Q: What does the starting design look like, and how does it sit on its target, a phage protein from Gammaproteobacteria?

Target: MNQSTINETIRSHIAKFAKQEGLKVAWPNMPFNDINDPYLQLHIMPATTQNIGLSLDMPIFRGVIQVNVVGKSGSGDSPLTGIADRLSEYLSNGLSWTDCLYLNDEPSIFPAIQDGANYTIPIRTAYRCDTIR

Starting binder: SEALLREFIRRLLEAIDRLGNPRMRRVLRRLLRELERELRAAPEITEEVVKEAFKAFMRRLNRAYHEAGIPPPGELYDAMAQIAEEYIEAINN

Here is the predicted structure of the unmutated complex.
């Protein structure tokens, strides 16, 4: 397990939620045409990798996951808050994808960001991967 | 030495009982007995033998938590890895 595999696992999980909700995802470093319908943005922010016990080669990967629920300003916020609530439940603390990769924080819904064109509700949580090489 | 092995197993058991989810205690204690058995079966307990046996134990522990739908407590993982590192240092001295 490495950071690339961690990223793909998290992306697949978010893509599944998006498919269930009928939402598009604006992937990092991928073309995305702006749309009027709500959509998701995923940001994976790796933190310091810690290696416990120099001789054991058991690195710990940690980081922050932020998923933005994005919609057009002036469309009302009720649909976006509903998506955010369901996404928060979908990203429950303790969710695990493999025997070493799991969410290890309660998801937090942050205050919406409004910039005239877009209304964005950020949801944050954290992951931890206890690798054994 | 026999004393070092007993202390290693004792410290891991204490960590499991103190930091492990109570629902996992029986399973983790079984995995710990498997680790002890593996070490005692080795012709010589070397650093490499300990590393491989401990990693196998940690893989089984991670799988047990995953199958139970319970995230491994980070403190338990950290404590057991530190205990293993200290044991390796002790057997090398």
């Amino acid at each position: 397990m490495n950071q690339s595999t961690i990223n793909e696992t998290i992306r697949s999980h978010i893509a599944k939620f998006a498919k269930q909700e009928g939402l598009k995802v604006a992937w990092p470093n991928m073309p995305f045409n702006d749309i009027n319908d709500p959509y998701l943005q995923l940001h994976i922010m790796p933190a310091t990798t810690q290696n416990i016990g120099l001789s054991l080669d058991m690195p710990i990967f940690r980081g922050v996951i932020q998923v933005n629920v994005v919609g057009k300003s002036g469309s009302g916020d009720s649909p976006l808050t509903g998506i955010a609530d369901r996404l928060s439940e979908y990203l429950s603390n303790g969710l695990s994808w493999t025997d070493c990769l799991y969410l290890n924080d309660e998801p937090s819904i942050f205050p919406a960001i409004q910039d005239g064109a877009n209304y964005t509700i950020p949801i944050r949580t954290a992951y931890r991967c206890d690798t054994i090489r | 030495s026999e004393a070092l092995l007993r202390e290693f197993i004792r410290r891991l058991l204490e960590a499991i009982d103190r930091l492990g989810n109570p629902r996992m205690r029986r399973v983790l204690r079984r995995l710990l007995r498997e680790l002890e058995r593996e070490l005692r079966a080795a012709p010589e307990i070397t650093e490499e033998v300990v590393k491989e046996a401990f990693k196998a134990f940690m893989r089984r522990l991670n799988r047990a938590y995953h199958e139970a739908g319970i995230p491994p407590p980070g403190e338990l993982y950290d404590a057991m890895a530190q205990i293993a590192e200290e044991y390796i240092e002790a057997i090398n001295n």

A: This 93-residue minibinder uses helices 3 and 4 and the loop between them. Its Phe54 and Met58 rest on a hydrophobic patch formed by the target's Leu56 and Met58, its His66 meets the target loop from Ser96 to Asp99, and its Asp78 pairs with target Arg128. All structures and outcomes here are computed, with no binding measured.

Q: What happens with Q82H and E85A, both in binder helix 4?

A: The pair ranks better and becomes the reference, the design to beat. Gln82 only grazes target Ile52, whereas the histidine ring packs against it. Ala85 gives up the glutamate's hydrogen bond to target Ser55 and its packing on Gly53. Improved packing or the removal of a partly buried charge could be responsible, but the mutations are not separated.

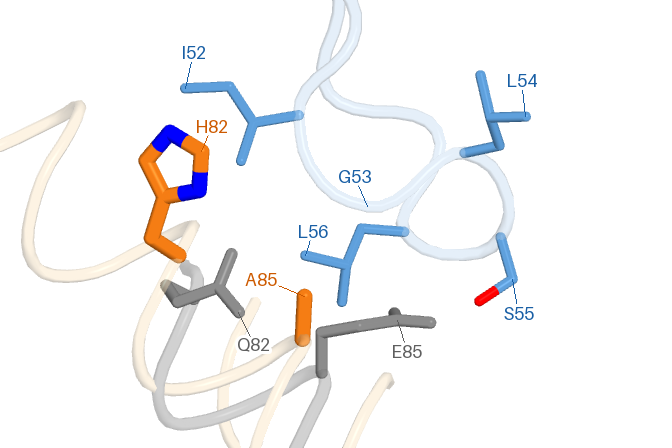
Q82H and E85A beside target Ile52 to Leu56, with old side chains gray, new ones orange and target residues blue. In every panel, a dashed line is a polar contact in that particular model; only those that persist from model to model count as bonds in the text.

Q: And P72F, in the binder's connecting loop?

A: It is predicted to destabilize the complex. The backbone hydrogen bond to target Tyr102 survives, but Phe72 loses the proline's packing on that ring, and binder Pro71 loses it too. Proline probably shapes the loop to fit.

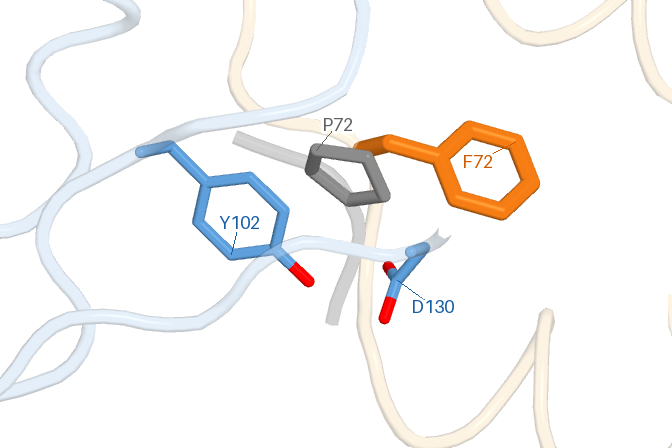
P72F with target Tyr102 and Asp130.

Q: How do R63K and H66Q in helix 3 fare?

A: This variant ranks worse. Arg63 only brushes target Asp99, and lysine finds no steady partner. His66 hydrogen-bonds to target Ser96 and the Thr98 backbone and packs on Thr98 and Asp99, while glutamine keeps just the Asp99 packing. Binder Tyr77 also slips off target Met58 and Ile60. Losing the histidine's polar ring is the likelier cause, though it is not isolated.

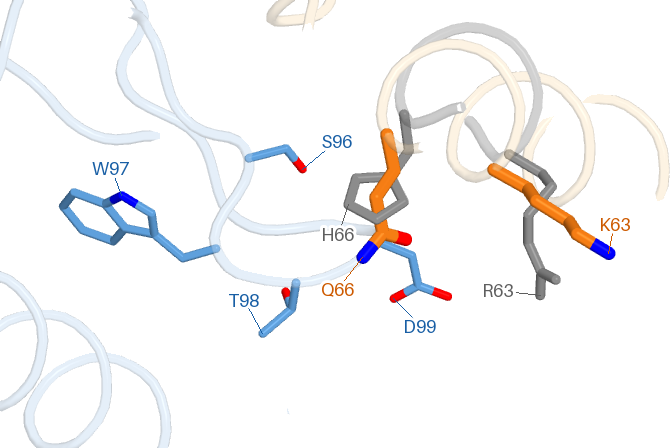
R63K and H66Q by target Ser96 to Asp99.

Q: What about M58A in the binder?

A: The mutation is computed to be unfavorable. The binder's helix 3 methionine lies against the target's own Met58, whereas alanine touches target Ile132 instead. A methyl group presumably leaves the hydrophobic patch less well covered.

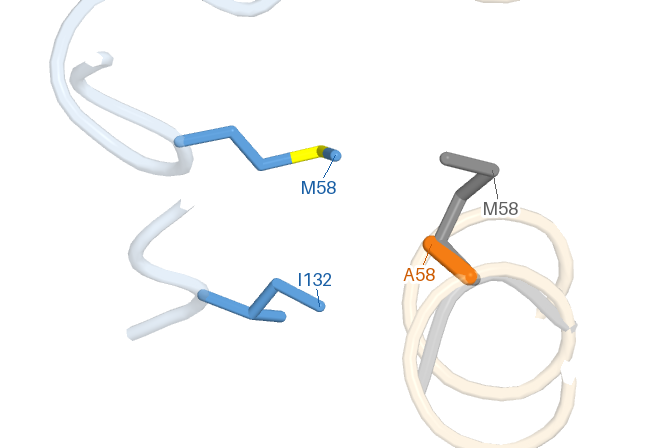
Binder M58A with target Met58 and Ile132.

Q: What does N62Q do, a turn further along?

A: It is predicted to stabilize the complex and is carried forward. Asn62 simply packs on target Asp99. Glutamine keeps that contact, adds target Ile132 and hydrogen-bonds to the backbone of target Asp130, so the extra methylene seems to bring the amide within reach of a partner. Binder Ala84 also settles against target Leu56.

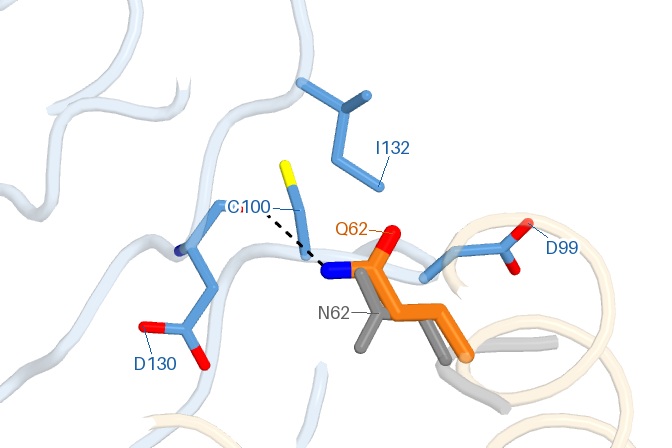
N62Q among target Asp99, Cys100, Asp130 and Ile132.

Q: And G74P, in helix 4?

A: This ranks better and joins the reference. Glycine hardly meets target Tyr102 and Arg128, while the proline ring packs on Arg128. Proline is also well suited to the first turn of a helix, where it may stiffen the backbone.

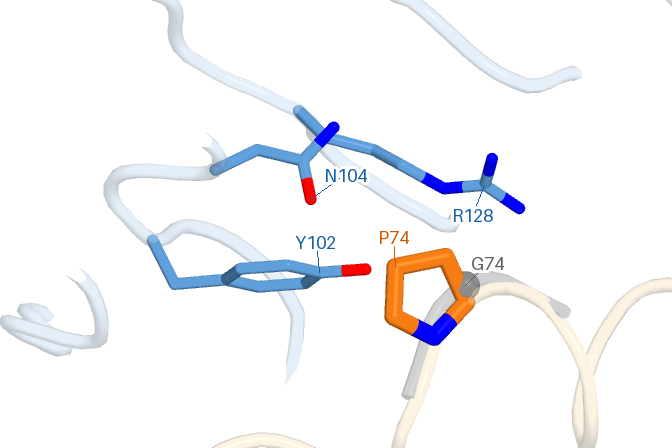
G74P near target Tyr102, Asn104 and Arg128.

Q: What comes of Q62H with A85H?

A: Together they are predicted to destabilize the complex strongly. His62 abandons the glutamine's contacts with target Asp99, Asp130 and Ile132, bonding to the Trp97 backbone and packing on Thr98 and Cys100. Binder His66 loses its Thr98 bond and Asp99 packing, perhaps crowded by the new ring. His85 gains packing on target Gly53 and a bond to Ser55, which do not rescue the pair.

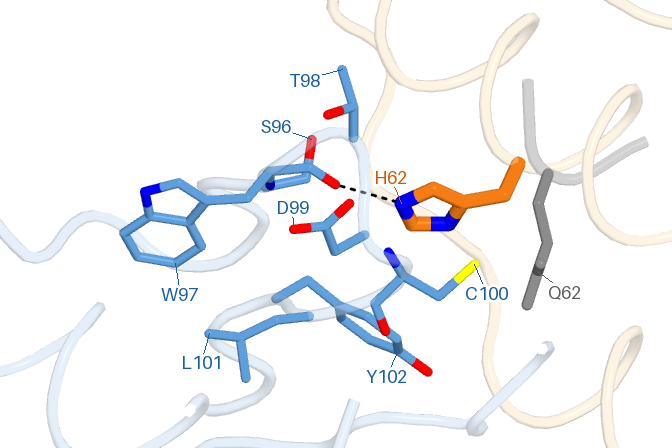
Q62H beside target Ser96 to Tyr102.

Q: How does L61M compare?

A: It ranks about the same, so the reference keeps leucine. Neither side chain at this helix 3 position makes steady contact with the target, which fits a neutral exchange of similar hydrophobic residues.

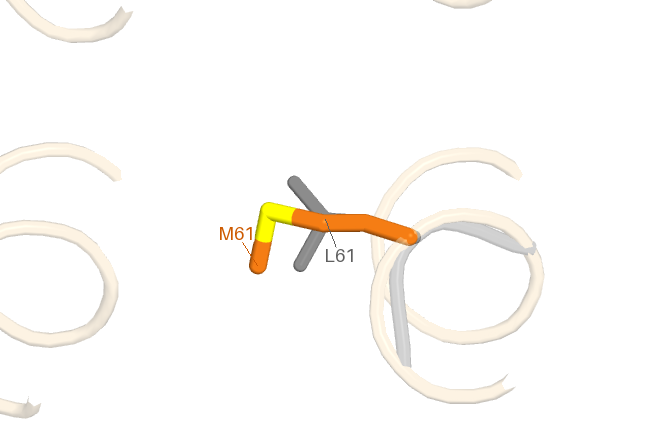
L61M, with no target residue close enough to draw.

Q: What about Y77R, D78E and I88Y, all in helix 4?

A: The combination ranks far worse. Arg77 retains much of the tyrosine's contact, including the bond to target Thr131's backbone, but loses target Ile60 and brings positive charge near target Arg128. Glu78 still packs on target Ile52 but lacks the aspartate's salt bridge to Arg128. Tyr88 lies more fully on target Ser55 and Leu56 than isoleucine does, while binder His82 leaves Ile52. Poorer electrostatics around Arg128 is a plausible explanation.

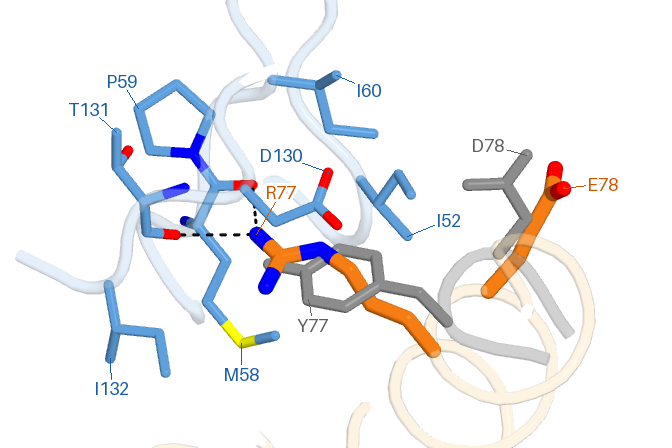
Y77R and D78E with target Ile52, Met58, Ile60, Asp130 and Thr131.

Q: And Y77L by itself?

A: Leucine is computed to be unfavorable. Tyr77 spans target Met58, Ile60 and Asp130 and hydrogen-bonds to the Thr131 backbone, but only the Asp130 packing remains. Binder Gln62 also loses target Ile132. Leucine apparently lacks the reach and polar tip this site uses.

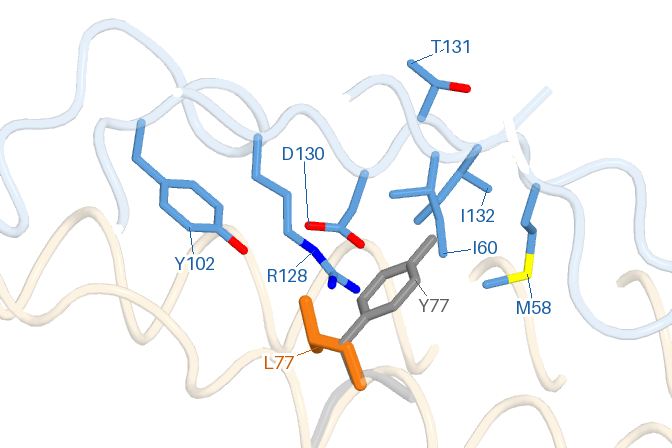
Y77L near target Met58, Ile60, Asp130 and Thr131.

Q: What is the effect of I88E?

A: The variant ranks worse. Ile88 skims target Ser55 and Leu56. Glutamate forms a hydrogen bond to Ser55, but binder Lys51 stops packing on that serine. The bond may not repay the cost of drawing a charged group out of water.

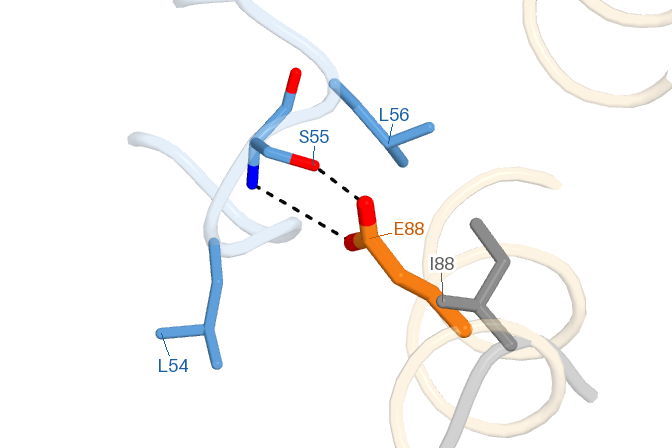
I88E beside target Leu54, Ser55 and Leu56.

Q: How do E47I, Q62N and I88L do together?

A: They are predicted to destabilize the complex. In helix 3, Ile47 cannot make the glutamate's hydrogen bond to target Ser55, and Asn62 keeps target Asp99 but loses Ile132 and the Asp130 backbone bond. Leu88 does pack on target Leu56. The result agrees with the earlier preference for Gln62, although the other mutations may contribute.

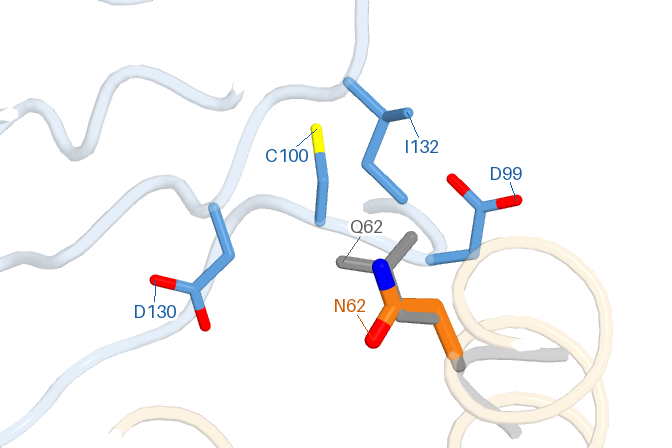
Q62N with target Asp99, Cys100, Asp130 and Ile132.

Q: What about A81K, H82I and N93Q?

A: This set is computed to be favorable and becomes the reference. In helix 4, Ala81 touches only target Ile52. Lysine lays its hydrocarbon stem across target Ile52, Leu56 and Met58 and forms a salt bridge with Asp130, despite the nearby positive Arg128. Ile82 has less contact with Ile52 than histidine, and terminal residue 93 has no steady partner either way. In helix 3, Lys55 shifts off target Leu56 and packs on Arg133, and Gln62 gains a bond to the target's Asp99 backbone. Lys81 is the likeliest contributor, but no variant isolates it.

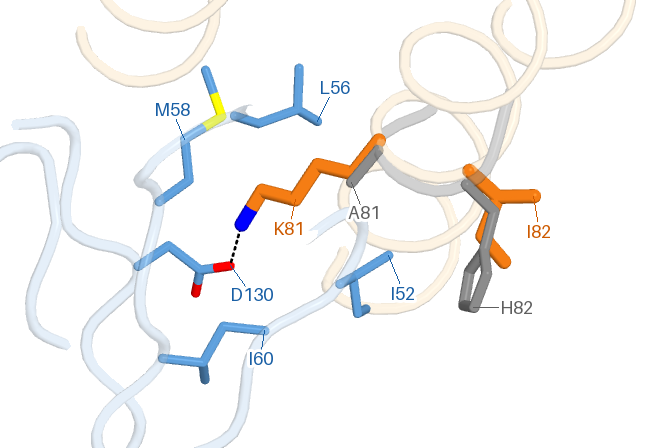
A81K and H82I with target Ile52, Leu56, Met58, Ile60 and Asp130.

Q: How does Y77F fare?

A: It ranks far worse. Both rings pack on target Asp130, and Tyr77 shows no steady hydrogen bond in this reference, so its own contacts do not explain the drop. Elsewhere, binder Lys55 loses target Met58 and Arg133, and Gln62 loses its Asp99 backbone bond. Since only a hydroxyl is removed, that group may help organize the surrounding interface.

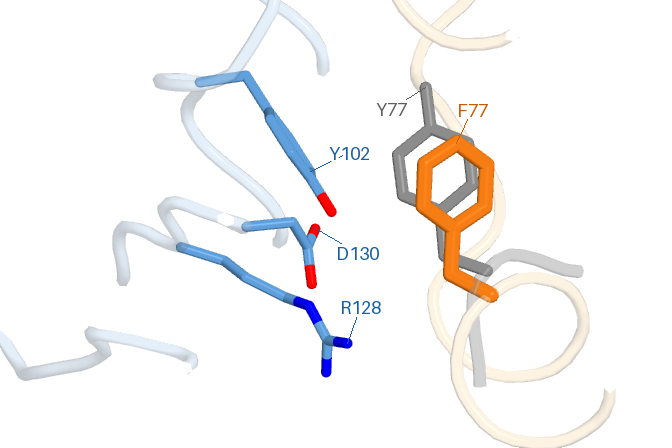
Y77F near target Tyr102, Arg128 and Asp130.

Q: And I88R?

A: Arginine is computed to be unfavorable. It replaces a glancing contact with target Leu56 by hydrogen bonds to target Ser55 and its backbone, while binder Lys51 loses its bond to that backbone. As with glutamate, a charged residue here may compete with Lys51 for the serine.

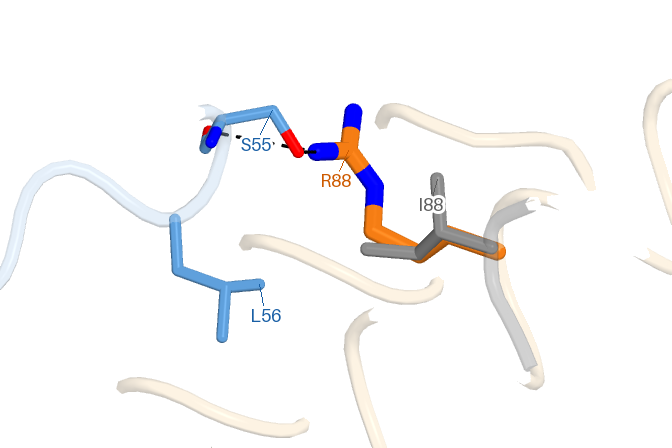
I88R beside target Ser55 and Leu56.

Q: What do K55Y and Q62N do?

A: The pair is predicted to destabilize the complex by a wide margin. Tyr55 keeps the lysine's packing on target Met58, Ile132 and Arg133, and adds packing and a backbone bond at Leu56. Asn62, however, trades the glutamine's bonds to the target's Asp99 and Asp130 backbones for simple packing on Asp99, and binder His66 loses target Trp97. The shorter amide is a reasonable suspect, but the bulky tyrosine could share the blame.

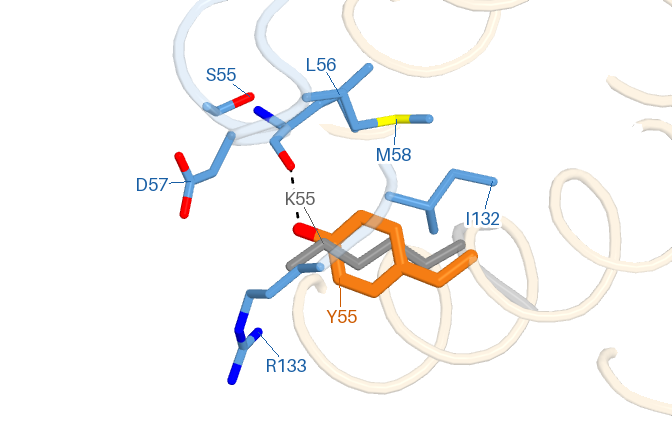
K55Y among target Leu56, Met58, Ile132 and Arg133.

Q: What about Q62L with K81R?

A: This variant ranks far worse, and its placement on the target is too uncertain for new contacts to be described. Leucine cannot make Gln62's hydrogen bonds, and arginine's broad tip may fit poorly where Lys81 reaches target Asp130. Either explanation is only an inference.

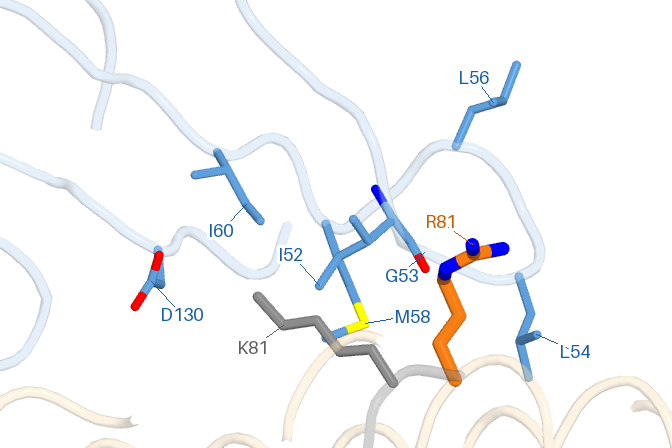
K81R with target Ile52, Leu56, Met58 and Asp130.

Q: How does P74L turn out?

A: It is computed to be highly unfavorable. Leucine keeps the proline's contact with target Arg128 and adds Ile60, but the binder shifts. Its Phe54 leaves target Leu56 and Met58 for Leu54, and its Lys51 loses the bond to target Ser55. Extra bulk or lost rigidity may dislodge the original fit.

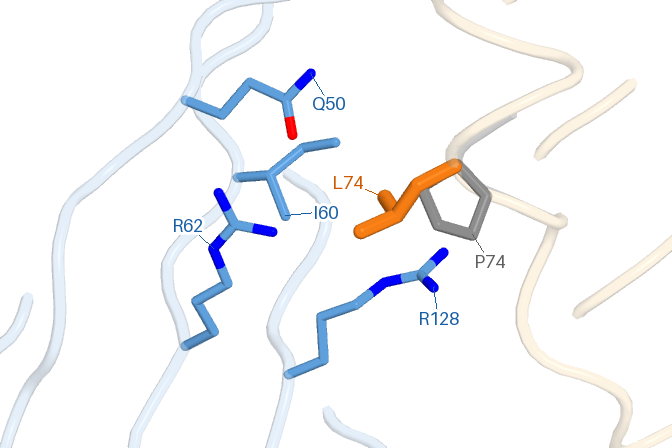
P74L, with the old binder laid onto the new pose, near target Gln50, Ile60, Arg62 and Arg128.

Q: And P71M, in the loop?

A: Methionine ranks far worse. Pro71 sits against target Gly94, whereas Met71 only grazes target Leu95, Leu103 and Asn104. Binder His66 also loses packing on target Ser96, and Gln62 its Asp99 bond, suggesting that this proline helps position the end of helix 3.

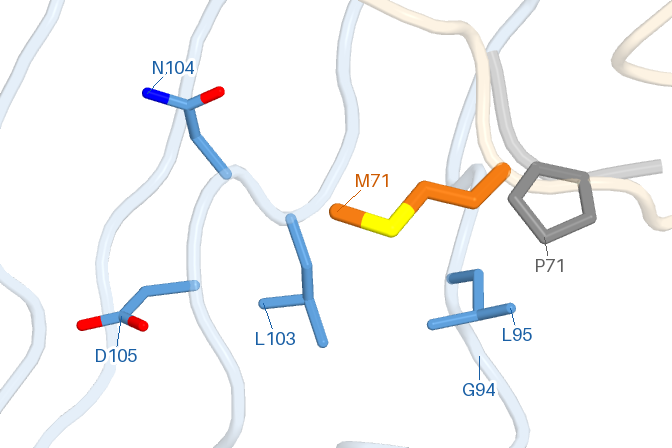
P71M near target Gly94, Leu95, Leu103 and Asn104.

Q: Which design is best overall?

A: The reference carrying N62Q, G74P, A81K, Q82I, E85A and N93Q ranks far better than the start, and its interface is predicted with confidence.

Final binder: SEALLREFIRRLLEAIDRLGNPRMRRVLRRLLRELERELRAAPEITEEVVKEAFKAFMRRLQRAYHEAGIPPPPELYDAMKIIAAEYIEAINQ

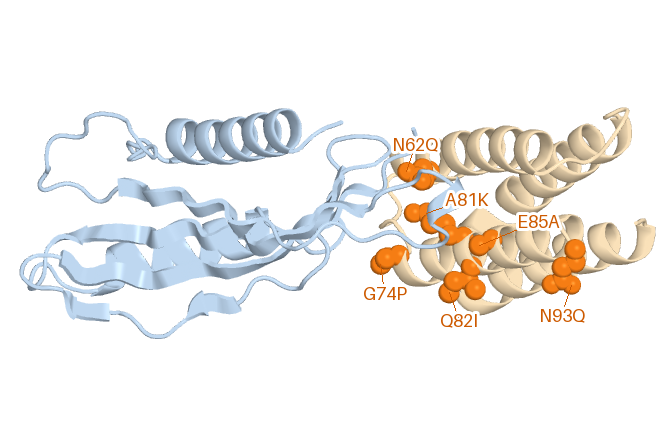
The final complex, with the target pale blue, the binder pale orange and side chains that differ from the start as orange spheres.

Q: What does this target want from a binder?

A: The predictions favor hydrophobic cover for target Leu56 and Met58, supplied by binder Phe54, Met58 and the stem of Lys81. Around it they favor polar groups with the proper reach: Gln62 for the target's Asp99 and Asp130 backbones, His66 for its Ser96 and Thr98, and Lys51 for its Ser55 backbone. Binder Asp78 and Lys81 complement the charges of target Arg128 and Asp130, though neither is tested alone. Position 77 prefers tyrosine, hydroxyl included, and positions 71, 72 and 74 prefer compact, rigid prolines.

In the binder, the predictions argue against shrinking Met58, shortening Gln62, replacing those prolines with larger residues or putting charge at 88. An added hydrogen bond or packing contact can still come with a worse rank when established contacts are lost.